# Tuning a nanobody against a DUF3224 protein

The starting design is a nanobody that rests all three of its CDR loops on a DUF3224 domain-containing protein from Planctomycetota.

Target sequence: MRIQCEGWWQQEFLGKQAMEPLSLDFRDGAISGSGRDVVGPFTMTGMIREGSVAIDKQYVGQHSARYLGQFDGEGSMQGTWHIGTMTGPWMIYLRGKNAAGADVADVRIVGE

Starting nanobody: EVQLVESGGGLVQAGGSLRLSCVASGITSPPLLMAWYRQPPGNERDWVATIFARATRYADSVKGRFTVSRDNAKNTLYLQMNSLEPEDTATYYCWDEENKIWGQGTLVTVSS

CDR2 makes most of the contacts. Its Phe52 lies among target Trp9, Gln11, Leu14, Trp81, Ile83 and Met86, a largely nonpolar patch of strands, while nearby binder residues reach the target's loops. CDR1 adds two leucines, and CDR3 places Glu97 against target Met86, near the like charge of target Glu12. Numbering is sequential along each chain and follows no antibody scheme.

Nothing here is measured: the structures are predictions, and each effect reflects how the model rates the interface. Each round applies one or more swaps to the current lead, the best design so far.

Round 1. Arg54Gly removes a CDR2 side chain from a residue that touches and hydrogen-bonds to target Gln62. The variant is predicted to bind more weakly. The model cannot place it reliably, but the lost contact or a floppier loop could be responsible.

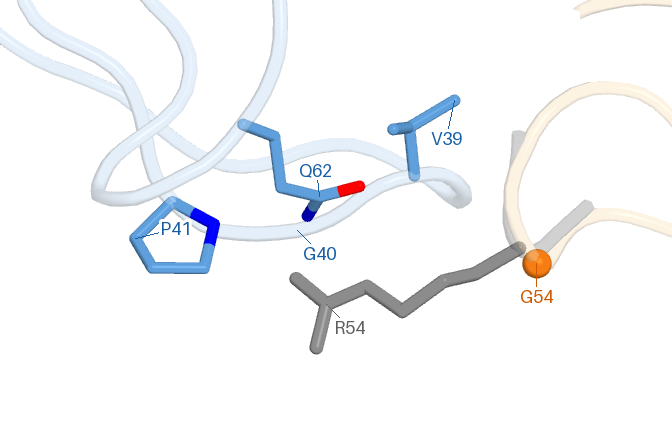
Arg54Gly near target Val39 and Gln62, with the old side chain in gray, the new in orange and target residues in blue. In every panel, a dashed line is a polar contact in that particular model; the discussion ignores those that don't recur across predictions.

Round 2. Arg57Glu comes with Glu98Asn. Arg57 hydrogen-bonds to the backbone of target Phe13 and leans on target Leu14, while Glu98 only grazes target Thr85. Computed binding goes down, and no dependable pose emerges. Glutamate cannot donate arginine's hydrogen bond, which may matter, although either swap could be the cause.

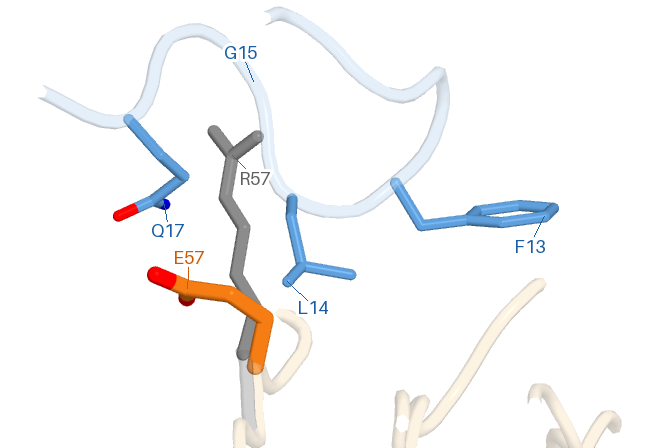
Arg57Glu beside target Phe13 and Leu14.

Round 3. Leu33Phe puts a ring in CDR1, where the leucine meets target Gln11 and Met86. By the model, this nanobody is less likely to bind. Its placement is uncertain, but a rigid ring may be too bulky for the space.

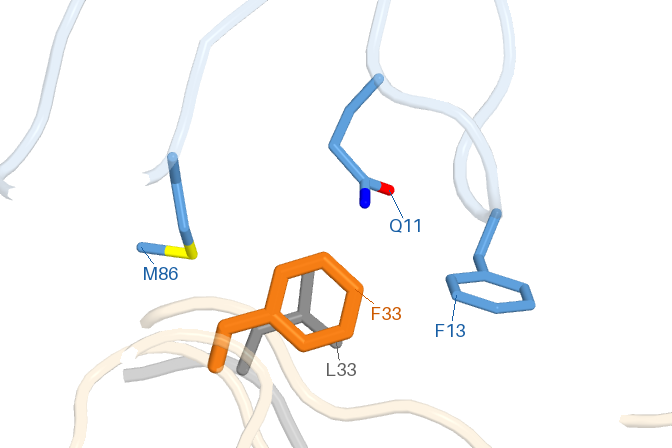
Leu33Phe with target Gln11, Phe13 and Met86.

Round 4. Thr50Val exchanges a hydroxyl for a methyl in CDR2, against target Phe13. The design is predicted to bind more tightly and becomes the current lead. Val50 keeps that contact, and binder Tyr37 and Trp47 join it around the ring. Binder Glu98 gains a backbone hydrogen bond to target Thr85, though binder Phe52 loses target Gln11, Trp81 and Met86. A nonpolar group of the same shape probably suits the ring better.

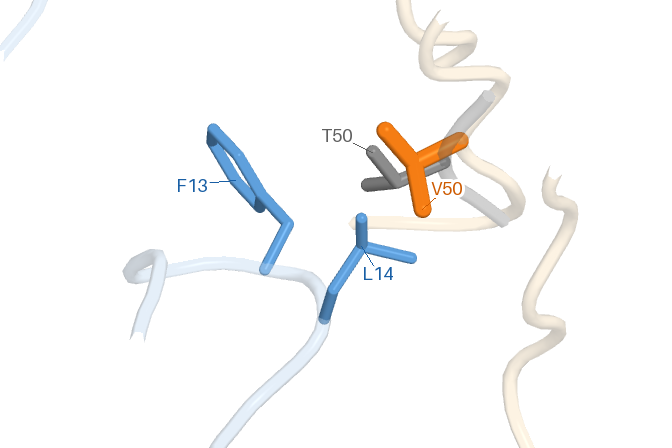
Thr50Val next to target Phe13 and Leu14.

Round 5. Leu32Val shortens a CDR1 side chain lying on target His63, Ile83 and Met86. Computed binding holds about level, so the swap is not kept. Val32 loses target Ile83 but retains the other two. New contacts from binder Phe52 to target Gln11 and binder Glu98 to target Met86 may compensate.

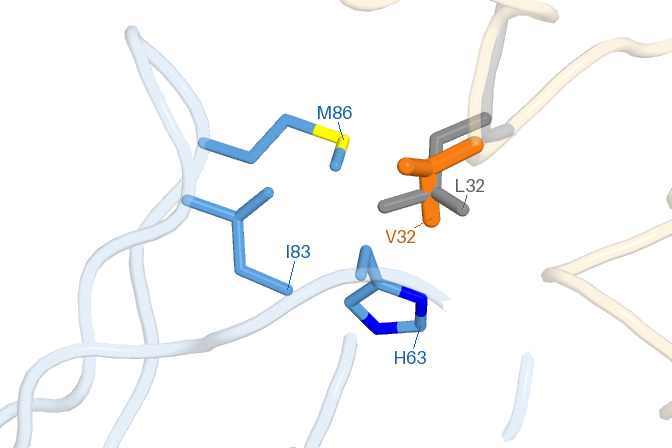
Leu32Val among target His63, Ile83 and Met86.

Round 6. Leu32Gly takes that same side chain away from target His63, Ile83 and Met86 altogether. The result is expected to be a far weaker binder, with no reliable pose. Since valine is tolerated, the position seems to need some nonpolar bulk, or a backbone less flexible than glycine's.

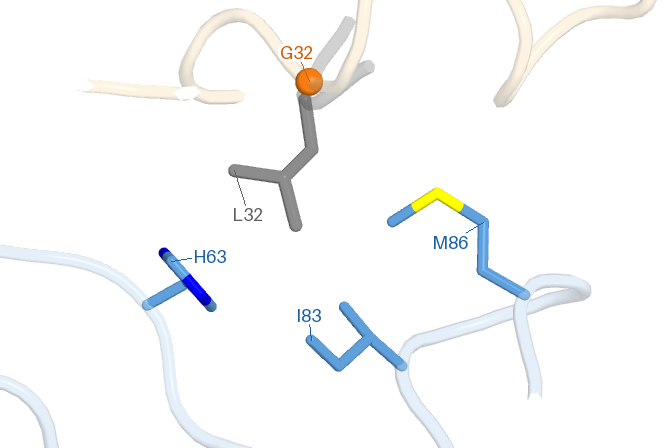
Leu32Gly with target His63, Ile83 and Met86.

Round 7. Ala53Leu and Arg54Gly change neighbors in CDR2. Ala53 only brushes target Val39, Gln62 and His63, while Arg54 now rests on target Val39 and hydrogen-bonds to its backbone. Predicted binding is about the same, and the current lead stays. Leu53 reaches target Val39, His63 and Ile83, whereas Gly54 makes no lasting contact. Given round 1, a gain at 53 may offset a loss at 54.

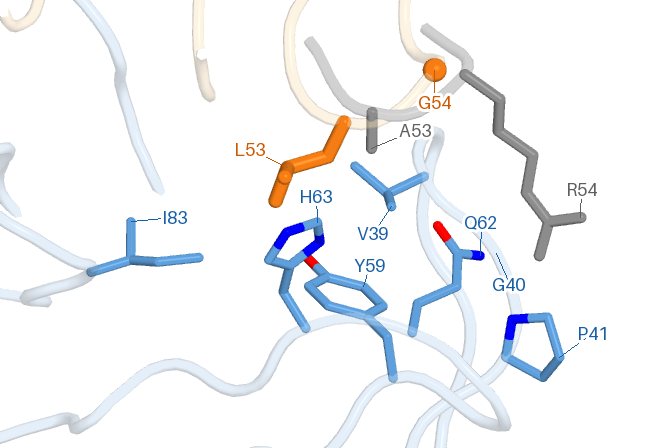
Ala53Leu and Arg54Gly near target Val39, Gln62, His63 and Ile83.

Round 8. Ala53Gly trims that lightly engaged alanine, and Arg57Lys replaces the arginine at target Phe13 and Leu14. The model sees little change in binding, and neither swap is kept. Gly53 skims target Val39 and Gln62, while Lys57 holds target Leu14 without the hydrogen bond. Lysine's long, positive side chain appears to be an adequate stand-in.

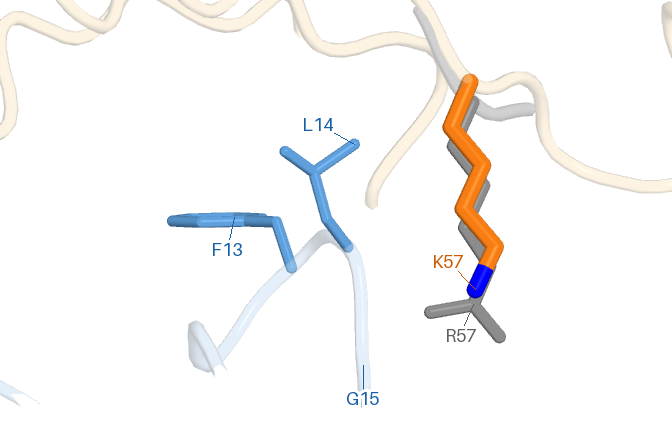
Arg57Lys alongside target Phe13, Leu14 and Gly15.

Round 9. Val50Thr restores the hydroxyl by target Phe13, and Glu97Tyr replaces the CDR3 acid that touches target Met86 near Glu12. Computed binding falls sharply, leaving no trustworthy pose. Undoing round 4 probably explains part of this, and the large tyrosine may add to it.

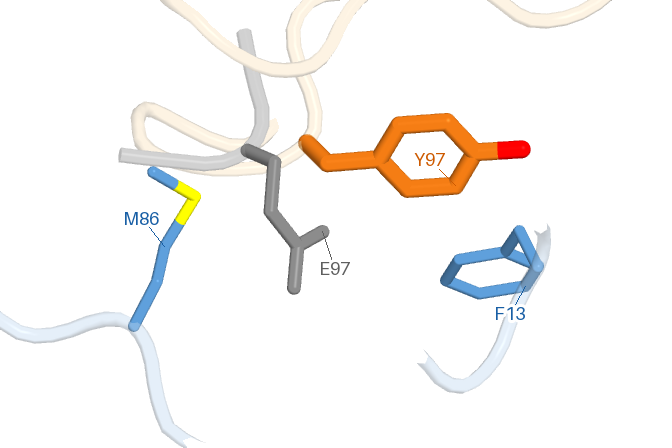
Glu97Tyr with target Phe13 and Met86.

Round 10. Val50Glu puts a charge where valine contacts target Phe13. This variant is far less likely to bind, by the model, which finds no convincing placement for it. Burying a carboxylate against a nonpolar ring is probably costly, matching the trend from valine to threonine to glutamate.

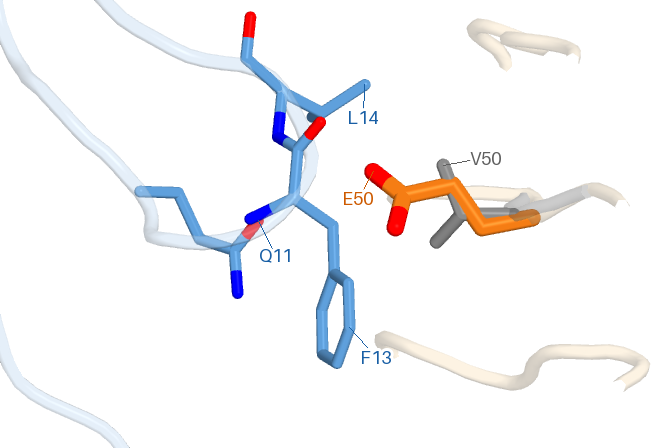
Val50Glu, laid onto the earlier design's pose, near target Gln11, Phe13 and Leu14.

Round 11. Leu32Phe and Leu33Tyr make both CDR1 leucines aromatic. The first touches target His63, Ile83 and Met86, and the second target Gln11, Phe13 and Met86. The pair is predicted to bind much more weakly. No firm pose is available, but crowding is plausible and would agree with round 3.

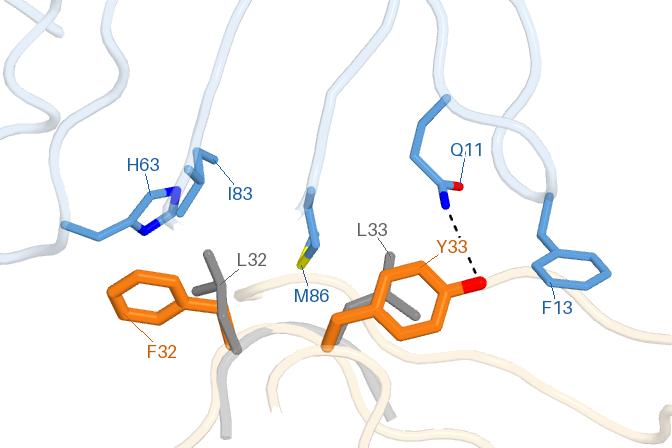
Leu32Phe and Leu33Tyr amid target Gln11, Phe13, His63, Ile83 and Met86.

Round 12. Leu32Phe is now paired with Phe52Tyr. Leu32 sits on target His63, Ile83 and Met86, and Phe52 on target Trp9, Leu14 and Ile83. Computed binding goes down. Tyr52 trades target Ile83 for Val39 and His63, hydrogen-bonding to the histidine. Meanwhile, binder Phe32 loses target Met86 and binder Leu33 loses target Phe13. The new bond apparently does not repay the disturbed packing.

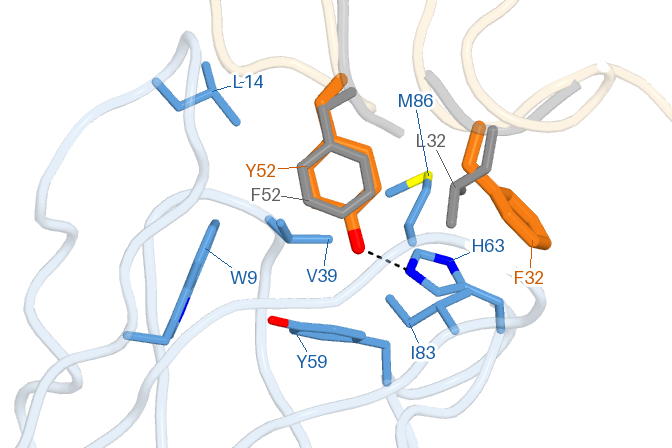
Phe52Tyr and Leu32Phe with target Trp9, Leu14, Val39, His63 and Ile83.

Round 13. Phe52Trp enlarges the ring at target Trp9, Leu14 and Ile83, while Arg57Leu replaces the residue bonded to the backbone of target Phe13. A weaker binder is expected, and its pose is unresolved. Tryptophan may be too large, and leucine's side chain cannot hydrogen-bond, but their effects are not separated here.

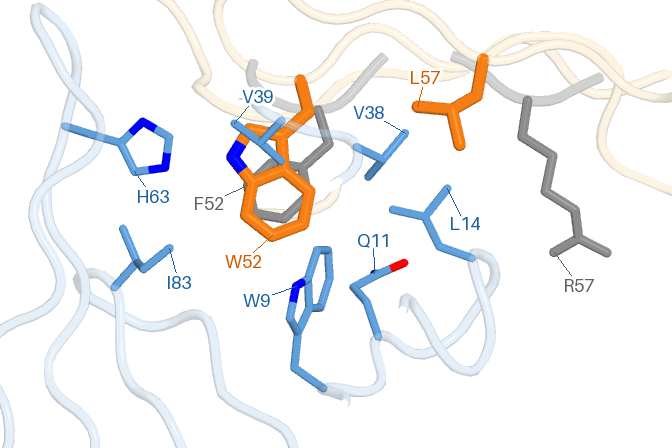
Phe52Trp and Arg57Leu near target Trp9, Gln11, Leu14 and Ile83.

Round 14. Leu33Thr alters the contact with target Gln11, Phe13 and Met86, and Arg54His the one with target Val39. The model rates this design far less likely to bind and cannot settle on a pose. Both side chains become shorter, so they may no longer reach their partners.

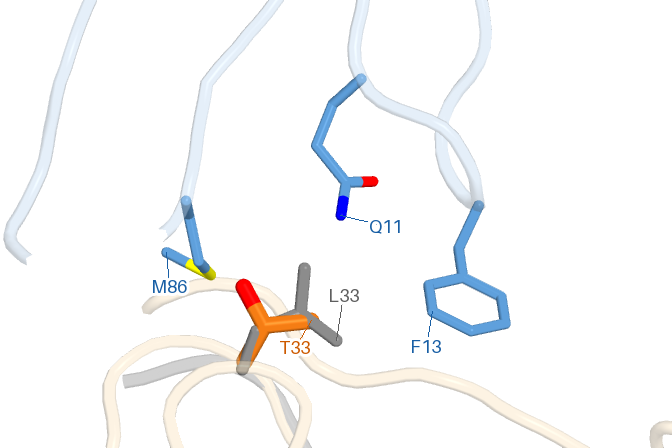
Leu33Thr beside target Gln11, Phe13 and Met86.

Round 15. Ala53Leu is combined with Arg57Lys. The alanine scarcely reaches target Val39, Gln62 and His63, and the arginine engages target Phe13 and Leu14. Computed binding goes up, and both swaps enter the current lead. Leu53 nestles among target Val39, Tyr59, His63 and Ile83, and Lys57 stays on target Leu14. Binder Phe52 regains target Trp81 and Met86, though binder Glu98 loses its bond to target Thr85. Filling the space at 53 while keeping Arg54 is a plausible explanation, but neither swap is tested alone.

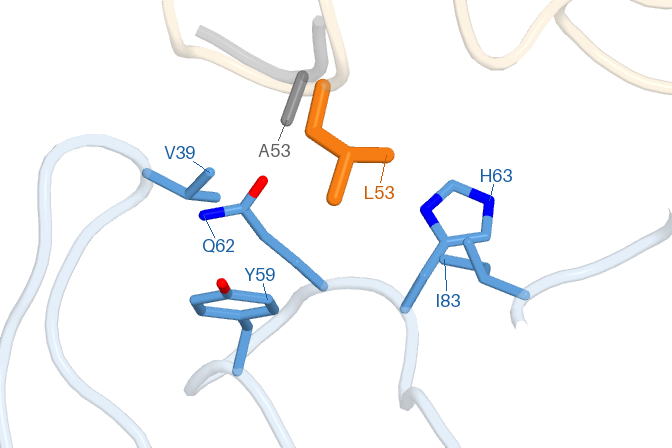
Ala53Leu among target Val39, Tyr59, His63 and Ile83.

Round 16. Glu97Ile and Glu98Asn remove two CDR3 charges, the first near target Glu12 and the second on target Met86. The variant is predicted to bind more weakly. Ile97 meets target Phe13 and Asn98 hydrogen-bonds to target Thr85, while binder Leu32 slips off target Ile83. These mostly favorable-looking changes do not explain the result.

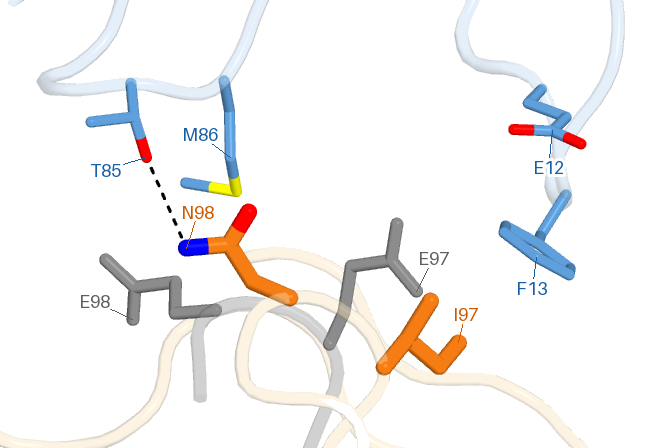
Glu97Ile and Glu98Asn with target Glu12, Phe13, Thr85 and Met86.

Round 17. Leu33Phe adds a ring by target Gln11, Phe13 and Met86, and Phe52Asn removes one from target Trp9, Leu14, Trp81 and Met86. Computed binding drops steeply, with no credible pose. Leu33Phe is already unfavorable alone in round 3, and a small, polar asparagine probably covers the nonpolar patch poorly.

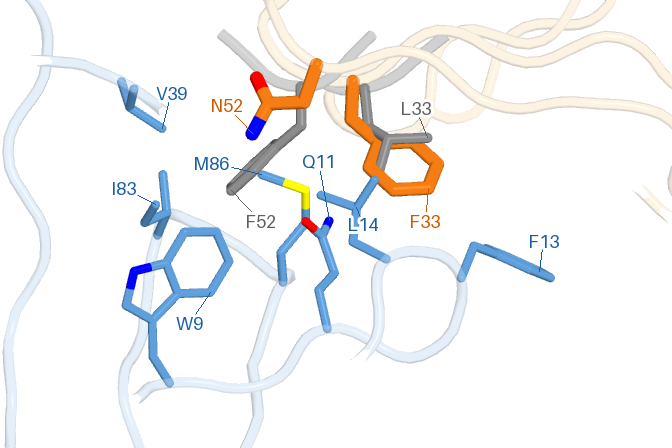
Phe52Asn and Leu33Phe near target Trp9, Phe13, Leu14 and Met86.

Round 18. Leu32Val returns alongside Thr56Ile. Leu32 contacts target His63, Ile83 and Met86, while Thr56 in CDR2 has no consistent target partner. This design is expected to be a stronger binder and becomes the current lead. Val32 keeps target Ile83 and Met86, and binder Pro30 gains a backbone hydrogen bond to target His63, although some packing on target Gln11 and Met86 is lost elsewhere. Ile56 also stays out of steady contact. Because Leu32Val alone is neutral in round 5, the gain may depend on Ile56 acting indirectly or on the swaps kept since then.

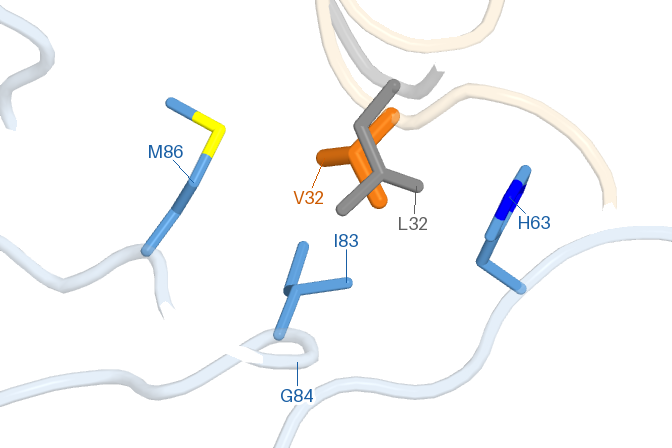
Leu32Val beside target His63, Ile83, Gly84 and Met86.

Round 19. Phe52Ser replaces the ring lying on target Trp9, Gln11, Leu14 and Trp81, and Ala55Val enlarges the residue against target Val38 and Val39. Binding is predicted to be far weaker, and the model offers no secure placement. Losing the central ring is the likelier cause, though valine may also crowd the target loop.

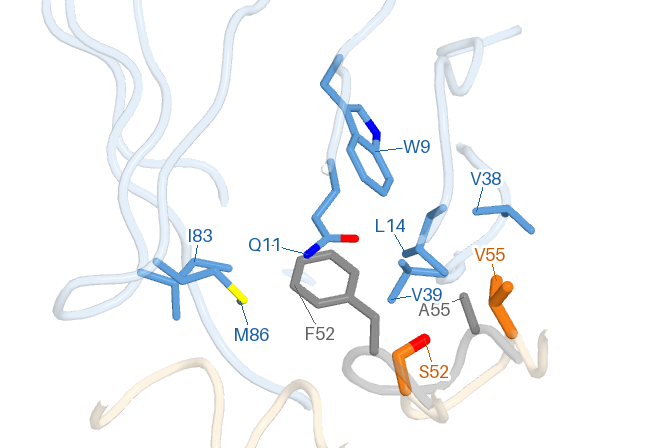
Phe52Ser and Ala55Val with target Trp9, Gln11, Leu14, Val38 and Val39.

The best design overall comes from round 18 and carries Leu32Val, Thr50Val, Ala53Leu, Thr56Ile and Arg57Lys. It is predicted to bind far more tightly than the start, with moderate confidence in the modelled interface.

Final nanobody: EVQLVESGGGLVQAGGSLRLSCVASGITSPPVLMAWYRQPPGNERDWVAVIFLRAIKYADSVKGRFTVSRDNAKNTLYLQMNSLEPEDTATYYCWDEENKIWGQGTLVTVSS

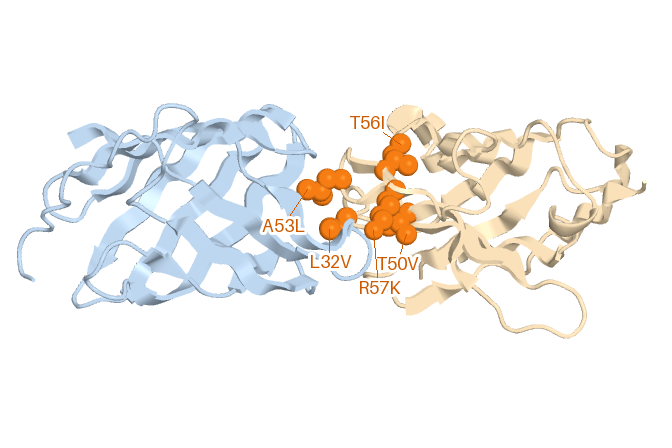
The whole final complex, with the target in pale blue, the binder in pale orange and side chains that differ from the start as orange spheres.

For this target, the predictions favor a closely fitted nonpolar center built on CDR2. That means valine at binder position 50, joining framework Trp47 against target Phe13; phenylalanine at 52 over target Trp9, Leu14 and Trp81; and leucine at 53 against target Val39, Tyr59 and His63. In CDR1 they favor medium aliphatic side chains around target Met86, with valine or leucine at 32 and leucine at 33. At the edges they prefer long hydrogen-bond donors: arginine at 54 for target Gln62, and lysine or arginine at 57 for the backbone of target Phe13.

The clearest things to avoid, by the model, are polarity or negative charge at binder position 50, glycine at 32 or 54, and a ring at 33. Every replacement of binder Phe52 or Glu97 also lowers computed binding, though always in company with another swap, so the predictions favor leaving both in place.